# Shaping a minibinder against a DUF86 domain-containing protein

The target is a DUF86 domain-containing protein, or possibly one domain of it, from an unclassified member of Candidatus Omnitrophota. Its binding site is mostly helical and mixes hydrophobic, polar and charged side chains.

Target sequence: MSQEEFLNSPVSQDMAKWNFYVVAQACLDLGNHIISIKGFEMPERYEDIIAILAKEKVISDNLAKSLEGMGGFRNLIAHGYFKIDLNKLYGYLRKTKNIKKFLERIDSYL

Starting minibinder, 83 residues: SEIVELVFLLLDIFEKGSSPELQIIMKLIPHYLMGGEKGLKKEMKKHSDKMESVLKALEEYAKETGSPGAKIFLKIIKKVMNQ

Here is the predicted structure of the unmutated complex.
């Protein structure tokens, strides 16, 4: 699906918001679980989970950078759908490869 | 893990575009991830008239792709349908 098609499809936009929210939530919950079982310093905020995983070398700095802001964007979706930046949402949809890499790394620790 | 494989399935279906049946799968997976079997069952009831075709589409998807997530979710759906 092209970006122009996405911007003109409310159905696709709603599905993308919900799917991203659930995927982001799953990634962050799994990351937090790793932090807990490995005894790393506990995050103060959900958005800090990615940074801690990079600090502890669970994921590379490049992978962490590619996922930067995922927790914050998930929070925006959770608190309201009507002010979501659709270009930014579309951009996250193009990062599925990086989300998969993250999940592969996390799965190897479980 | 089951969660990781289901997230892979969701992302794969989203990337490839979707038939009406696979669009229903994309709704079912998040409801299972967020609400477990109870959440899945509730969402499945909204699509009860289409669940046979949805199962066939998921079976075909699992055969064509070899997706572990598709095989896992198929078992989950069948379990919930028998409750």
């Amino acid at each position: 699906m092209s970006q122009e098609e996405f911007l003109n499809s409310p159905v696709s936009q709603d599905m993308a918001k919900w799917n991203f929210y659930v995927v982001a939530q799953a990634c962050l919950d799994l990351g937090n679980h790793i932090i807990s079982i490995k005894g790393f310093e506990m995050p103060e905020r959900y958005e800090d989970i990615i940074a801690i995983l990079a600090k502890e070398k669970v994921i590379s700095d490049n992978l962490a950078k590619s996922l930067e802001g995922m927790g914050g964007f998930r929070n925006l979706i959770a608190h309201g759908y009507f002010k979501i930046d659709l270009n930014k949402l579309y951009g996250y949809l193009r990062k599925t490869k990086n989300i998969k890499k993250f999940l592969e790394r996390i799965d190897s620790y479980l | 893990s089951e969660i990781v494989e289901l997230v892979f399935l969701l992302l794969d279906i989203f990337e490839k575009g979707s038939s009406p049946e696979l669009q229903i799968i994309m709704k079912l997976i998040p409801h299972y991830l967020m609400g477990g079997e109870k959440g899945l069952k509730k969402e499945m009831k909204k699509h009860s008239d289409k669940m046979e075709s949805v199962l066939k589409a998921l079976e075909e998807y699992a055969k064509e792709t070899g997706s572990p997530g598709a095989k896992i979710f198929l078992k989950i759906i069948k379990k919930v349908m028998n409750q």

The binder meets the site with its first helix, which includes positions 3 to 15, and its second, which includes positions 23 to 34. All structures and binding outcomes here are predictions, with no affinity measurements behind them. Each variant makes two swaps in the parent, the best design so far.

## E to R at position 5, P to A at position 30

The binder's E5 lies near the like-charged target D107, while its P30 rests on target W18 and V22. The swaps are predicted to improve binding, and the variant becomes the parent. R5 forms a salt bridge with D107, and A30 keeps both of proline's partners. Turning repulsion into attraction probably helps, and alanine may also steady the second helix.

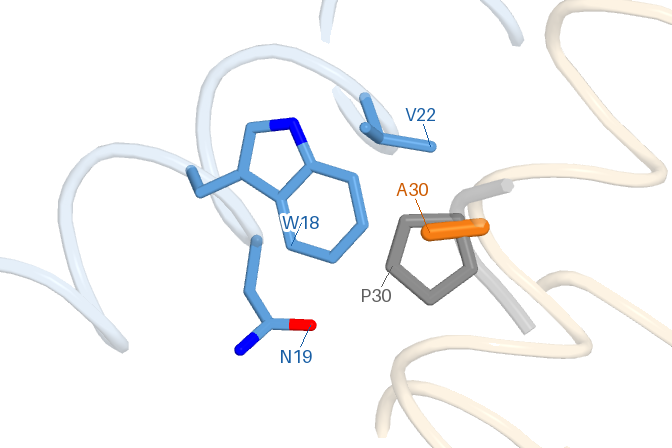
P to A at binder position 30 beside target W18, N19 and V22, with the old side chain gray, the new one orange and target residues blue. Only one of the repeated predictions is pictured each time, with dashes for its possible hydrogen bonds; the description keeps to bonds found in a majority of the models.

## V to T at position 7, F to I at position 8

Binder V7 touches target V23 and L103, and binder F8 touches target K100, L103 and E104. This variant scores above the parent and replaces it. T7 keeps valine's contacts, I8 gives up K100, and binder R5 gains a second salt bridge, to E104. The smaller isoleucine may make room for that bridge, though neither swap is tested alone.

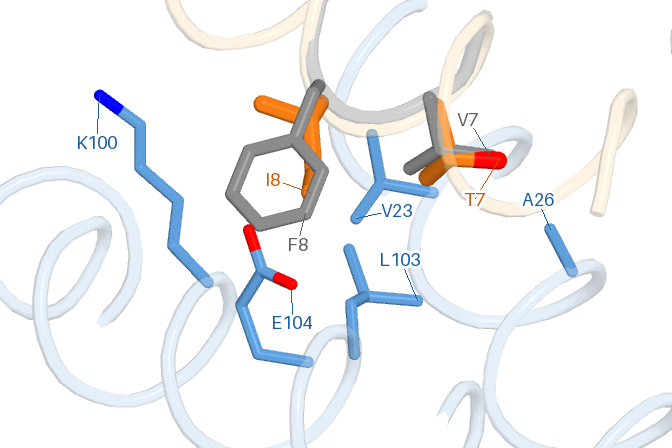
V to T at position 7 and F to I at position 8, with target V23, K100, L103 and E104.

## D to H at position 12, Q to M at position 23

Binder D12 forms a salt bridge with target K100, and binder Q23 lies against target M15. The pair is predicted to impair binding severely and is discarded. H12 still hydrogen-bonds to K100, but M23 only grazes M15. A largely neutral histidine is probably a poor substitute for a carboxylate facing lysine.

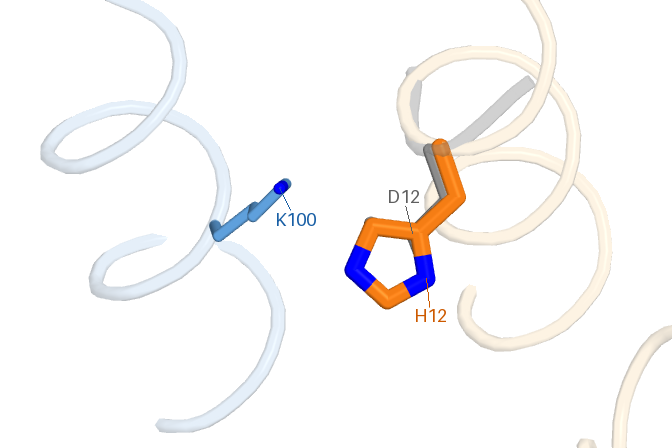
D to H at position 12, with target K100.

## R to E at position 5, M to K at position 26

Binder R5 bridges to target E104 and D107, while binder M26 rests on target M15. The variant scores far below the parent, which stays. E5 loses both bridges and again puts negative charge near D107, and K26 hardly reaches M15. Repulsion is a likely cause, consistent with the earlier reverse swap, although the lysine may share the blame.

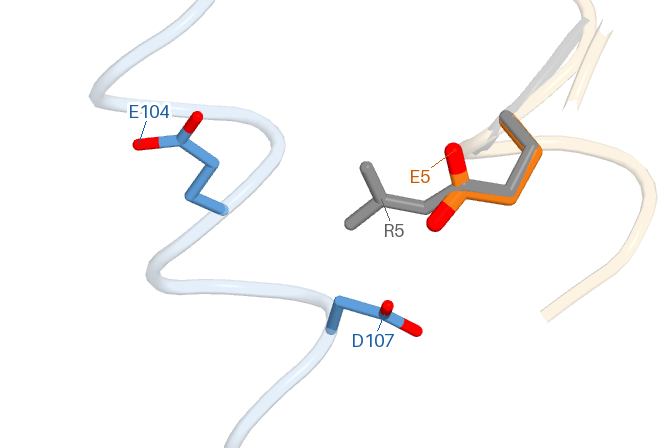
R to E at position 5, with target E104 and D107.

## L to R at position 10, F to Y at position 14

Binder L10 covers target V22 and V23, and binder F14 contacts target M15, A16, N19 and L93. Predicted binding falls sharply, so the parent is kept. R10 hydrogen-bonds to N19 but leaves V23, and Y14 retains only N19 and L93. Several second-helix contacts also vanish, suggesting that a long, charged side chain over the valines disturbs the surrounding fit.

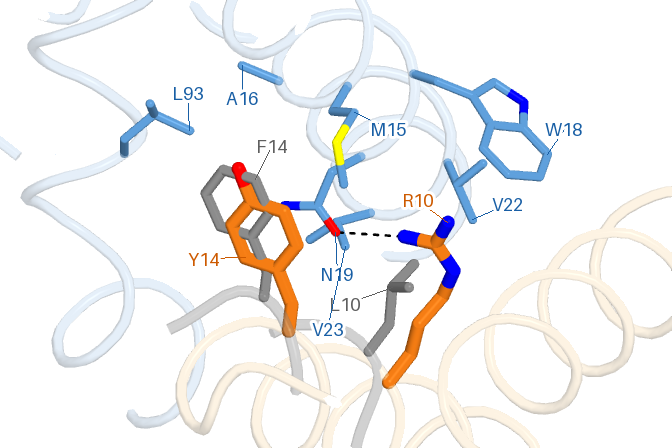
L to R at position 10 and F to Y at position 14, with target M15, A16, N19, V22, V23 and L93.

## D to A at position 12, L to R at position 33

Binder D12 pairs with target K100, and binder L33 sits on target V22. These swaps are predicted to impair binding and are dropped. A12 has no lasting target contact, while R33 trades V22 for target A26 and a salt bridge to target D29. That bridge apparently cannot repay the losses, which include the one between binder R5 and target E104.

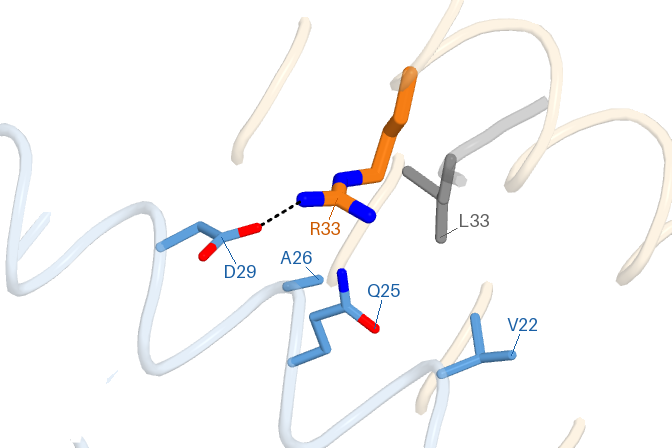
L to R at position 33, with target V22, Q25, A26 and D29.

## L to F at position 10, L to M at position 11

Binder L10 touches target V22 and V23, while binder L11 nestles among target V23, T96, I99 and K100. The variant scores about level with the parent, which is retained. F10 adds target W18 and N19, and M11 keeps all of leucine's partners, but binder F14 loses target A16 and L93. These hydrophobic replacements seem tolerated, with gains and losses perhaps cancelling.

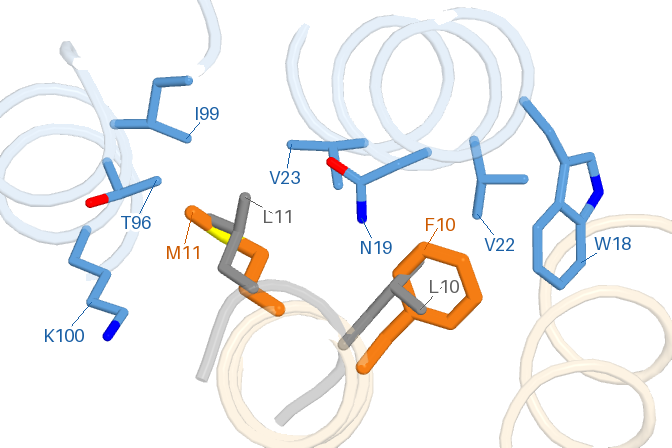
L to F at position 10 and L to M at position 11, with target W18, N19, V22, V23, T96 and I99.

## I to Y at position 8, L to R at position 10

Binder I8 lies against target L103 and E104, and binder L10 against target V22 and V23. The variant ranks far below the parent and is set aside. Y8 reaches K100 and hydrogen-bonds to E104, whose bridge to binder R5 disappears. R10 abandons both valines for target N19. Arginine here has now accompanied large setbacks with different partner swaps, making it the stronger suspect.

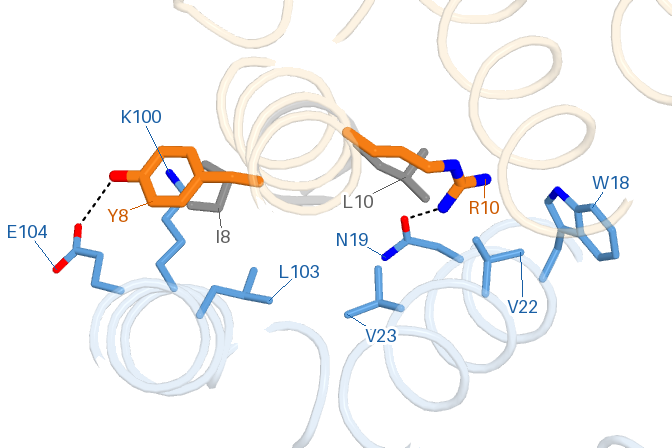
I to Y at position 8 and L to R at position 10, with target N19, V22, V23, K100, L103 and E104.

## D to N at position 12, A to V at position 30

Binder D12 offers its charge to target K100, and binder A30 fits against target W18 and V22. The swaps are predicted to impair binding, leaving the parent in place. N12 makes only a hydrogen bond to K100, V30 loses W18, and binder L10 lifts off both target valines. Losing the charge probably matters, and branched valine may crowd a space that suits alanine.

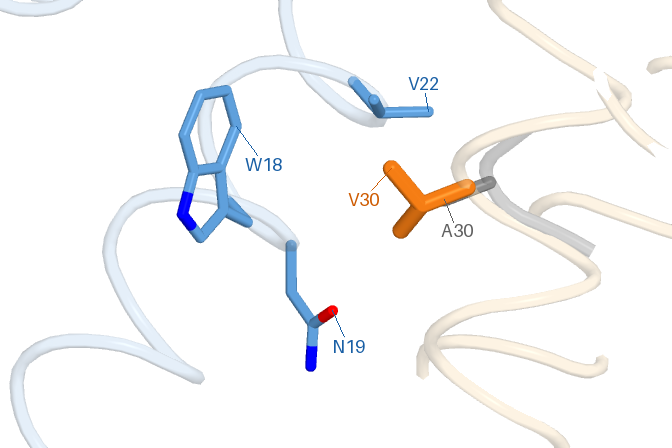
A to V at position 30, with target W18, N19 and V22.

## F to Y at position 14, M to N at position 26

Binder F14 spans target M15, A16, N19 and L93, while binder M26 touches M15. This combination scores above the parent and is carried forward. Y14 preserves all of phenylalanine's contacts, and N26 hydrogen-bonds to N19, plausibly satisfying a polar group amid hydrophobic packing. Credit cannot be divided, but tyrosine's presence here points further to R10 as the cause of their earlier joint setback.

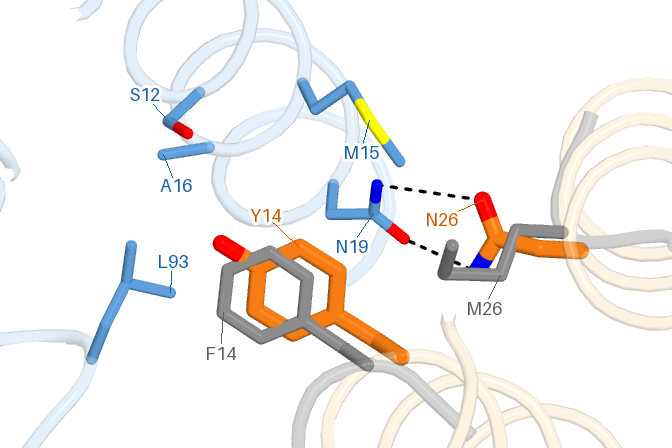
F to Y at position 14 and M to N at position 26, with target M15, A16, N19 and L93.

## L to I at position 10, E to Q at position 15

Binder L10 now touches only target V22. Binder E15 packs against and hydrogen-bonds to target T96, and forms a salt bridge with target K100. The variant scores below the parent and is not kept. I10 shifts to target N19 and V23, while Q15 merely rests on T96. Losing both polar interactions is the likeliest cost.

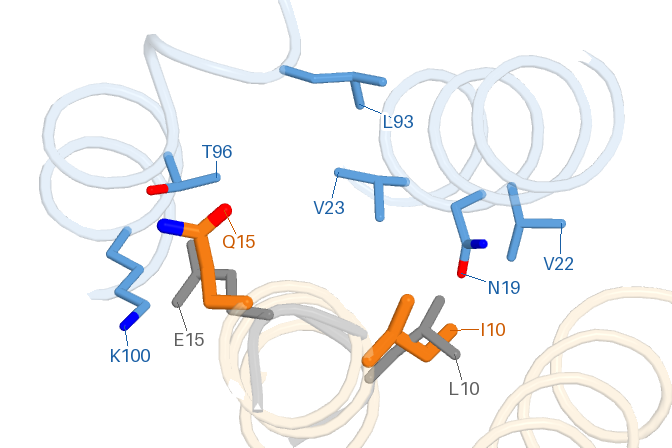
L to I at position 10 and E to Q at position 15, with target N19, V22, V23, T96 and K100.

## N to S at position 26, A to E at position 30

Binder N26 hydrogen-bonds to target N19, and binder A30 touches target W18 and V22. Predicted binding weakens, and the parent stands. S26 makes no steady contact, probably being too short. E30 adds a hydrogen bond to W18, but binder T7 and L10 lose packing, so the larger, charged side chain may unseat the first helix.

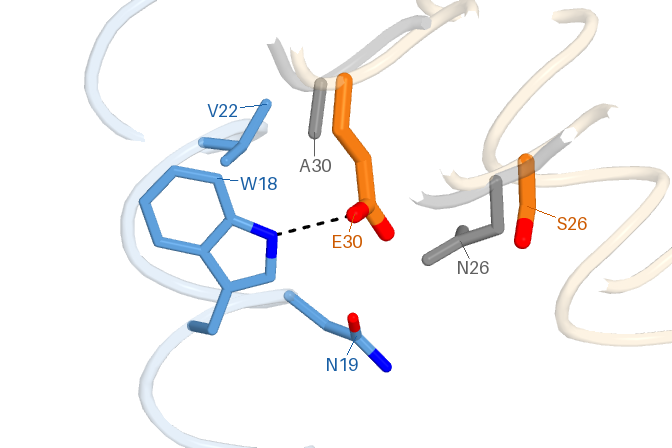
N to S at position 26 and A to E at position 30, with target W18, N19 and V22.

## L to Q at position 10, H to Y at position 31

Binder L10 rests on target V22, and binder H31 on target W18. The pair is predicted to impair binding and is discarded. Q10 hydrogen-bonds to target N19 and exchanges V22 for V23, while Y31 stays on W18. As with arginine, a hydrogen bond from position 10 seems a poor return for a hydrophobic side chain.

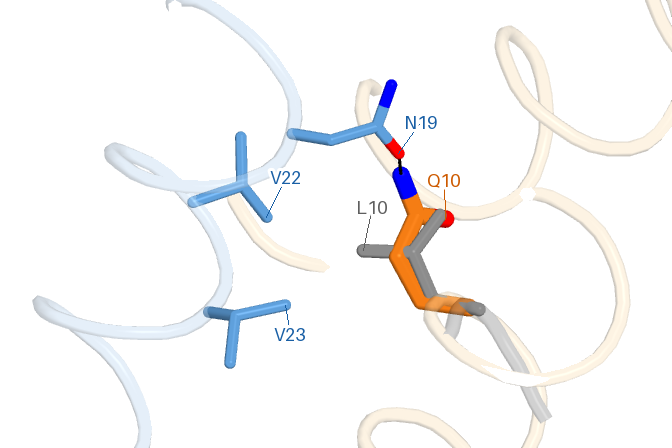
L to Q at position 10, with target N19, V22 and V23.

## T to D at position 7, L to V at position 33

Binder T7 contacts target V23, A26 and L103, and binder L33 contacts target V22. The variant scores below the parent, which remains. V33 keeps V22, but D7 retains only L103, and binder I3 and V4 lose target L30. A carboxylate is probably costly to bury among these nonpolar residues.

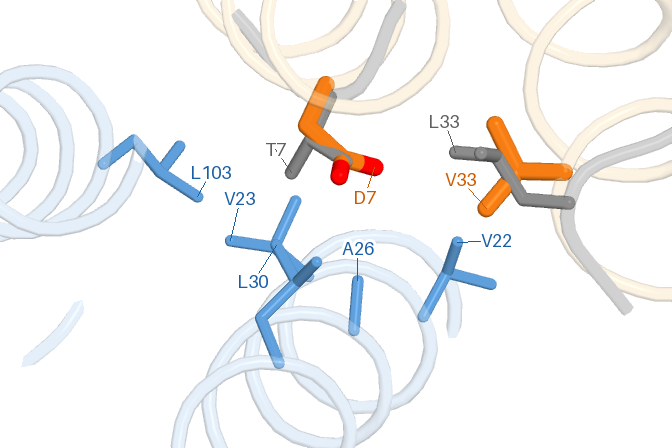
T to D at position 7 and L to V at position 33, with target V22, V23, A26, L30 and L103.

## L to F at position 11, Y to L at position 14

Binder L11 contacts target V23, T96, I99 and K100, and binder Y14 covers target M15, A16, N19 and L93. The swaps are predicted to impair binding greatly and are dropped. F11 loses only K100 and L14 keeps every partner, so contacts alone explain little. A rigid ring may fit poorly where leucine and methionine sit comfortably, or position 14 may need its aromatic surface.

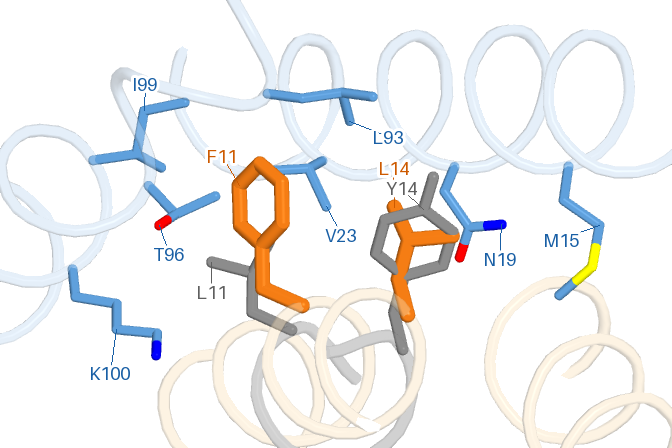
L to F at position 11 and Y to L at position 14, with target M15, N19, V23, L93, T96, I99 and K100.

## V to I at position 4, N to S at position 26

Binder V4 touches target L30, L103 and D107, while binder N26 hydrogen-bonds to target N19. The variant scores below the parent and is not adopted. I4 adds target I106, but S26 scarcely reaches N19. Both serine variants lose this hydrogen bond and fare worse, suggesting that it matters.

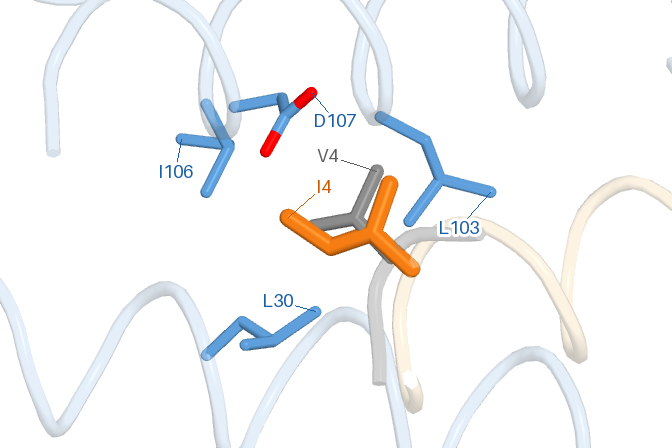
V to I at position 4, with target L30, L103, I106 and D107.

## What the target asks of a binder

The best design carries R5, T7, I8, Y14, N26 and A30. It scores far above the starting design, with a confidently predicted interface.

Final sequence: SEIVRLTILLLDIYEKGSSPELQIINKLIAHYLMGGEKGLKKEMKKHSDKMESVLKALEEYAKETGSPGAKIFLKIIKKVMNQ

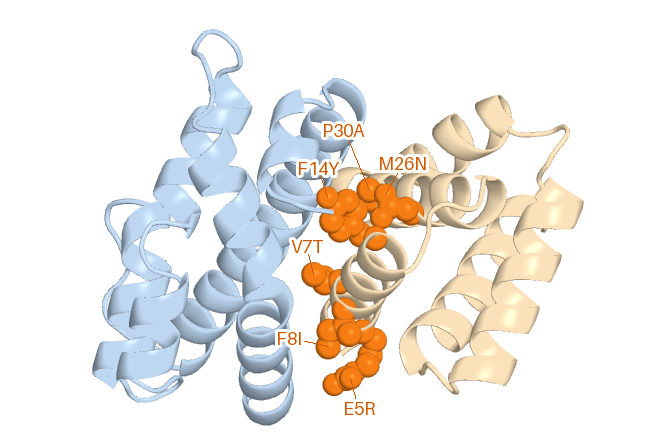
The final complex, with the target pale blue, the binder pale orange and side chains that differ from the start as orange spheres.

Because swaps come in pairs, preferences at single positions remain inferences. Along the first helix, the predictions favor compact, uncharged side chains at binder positions 4, 7 and 8 around target L103. They also favor hydrophobic residues at 10 and 11 over target V22, V23 and I99, and an aromatic ring at 14 near target L93. Complementary charges border this core: arginine at 5 faces target E104 and D107, and acids at 12 and 15 face target K100.

On the second helix, the predictions favor asparagine at 26 to reach target N19, alanine at 30 against target W18 and V22, and leucine at 33 on V22. They argue against acids at 5 or 7, arginine or glutamine at 10, and neutral residues at 12 or 15. Phenylalanine at 11 paired with leucine at 14 is also disfavored, as are serine at 26 and larger side chains at 30.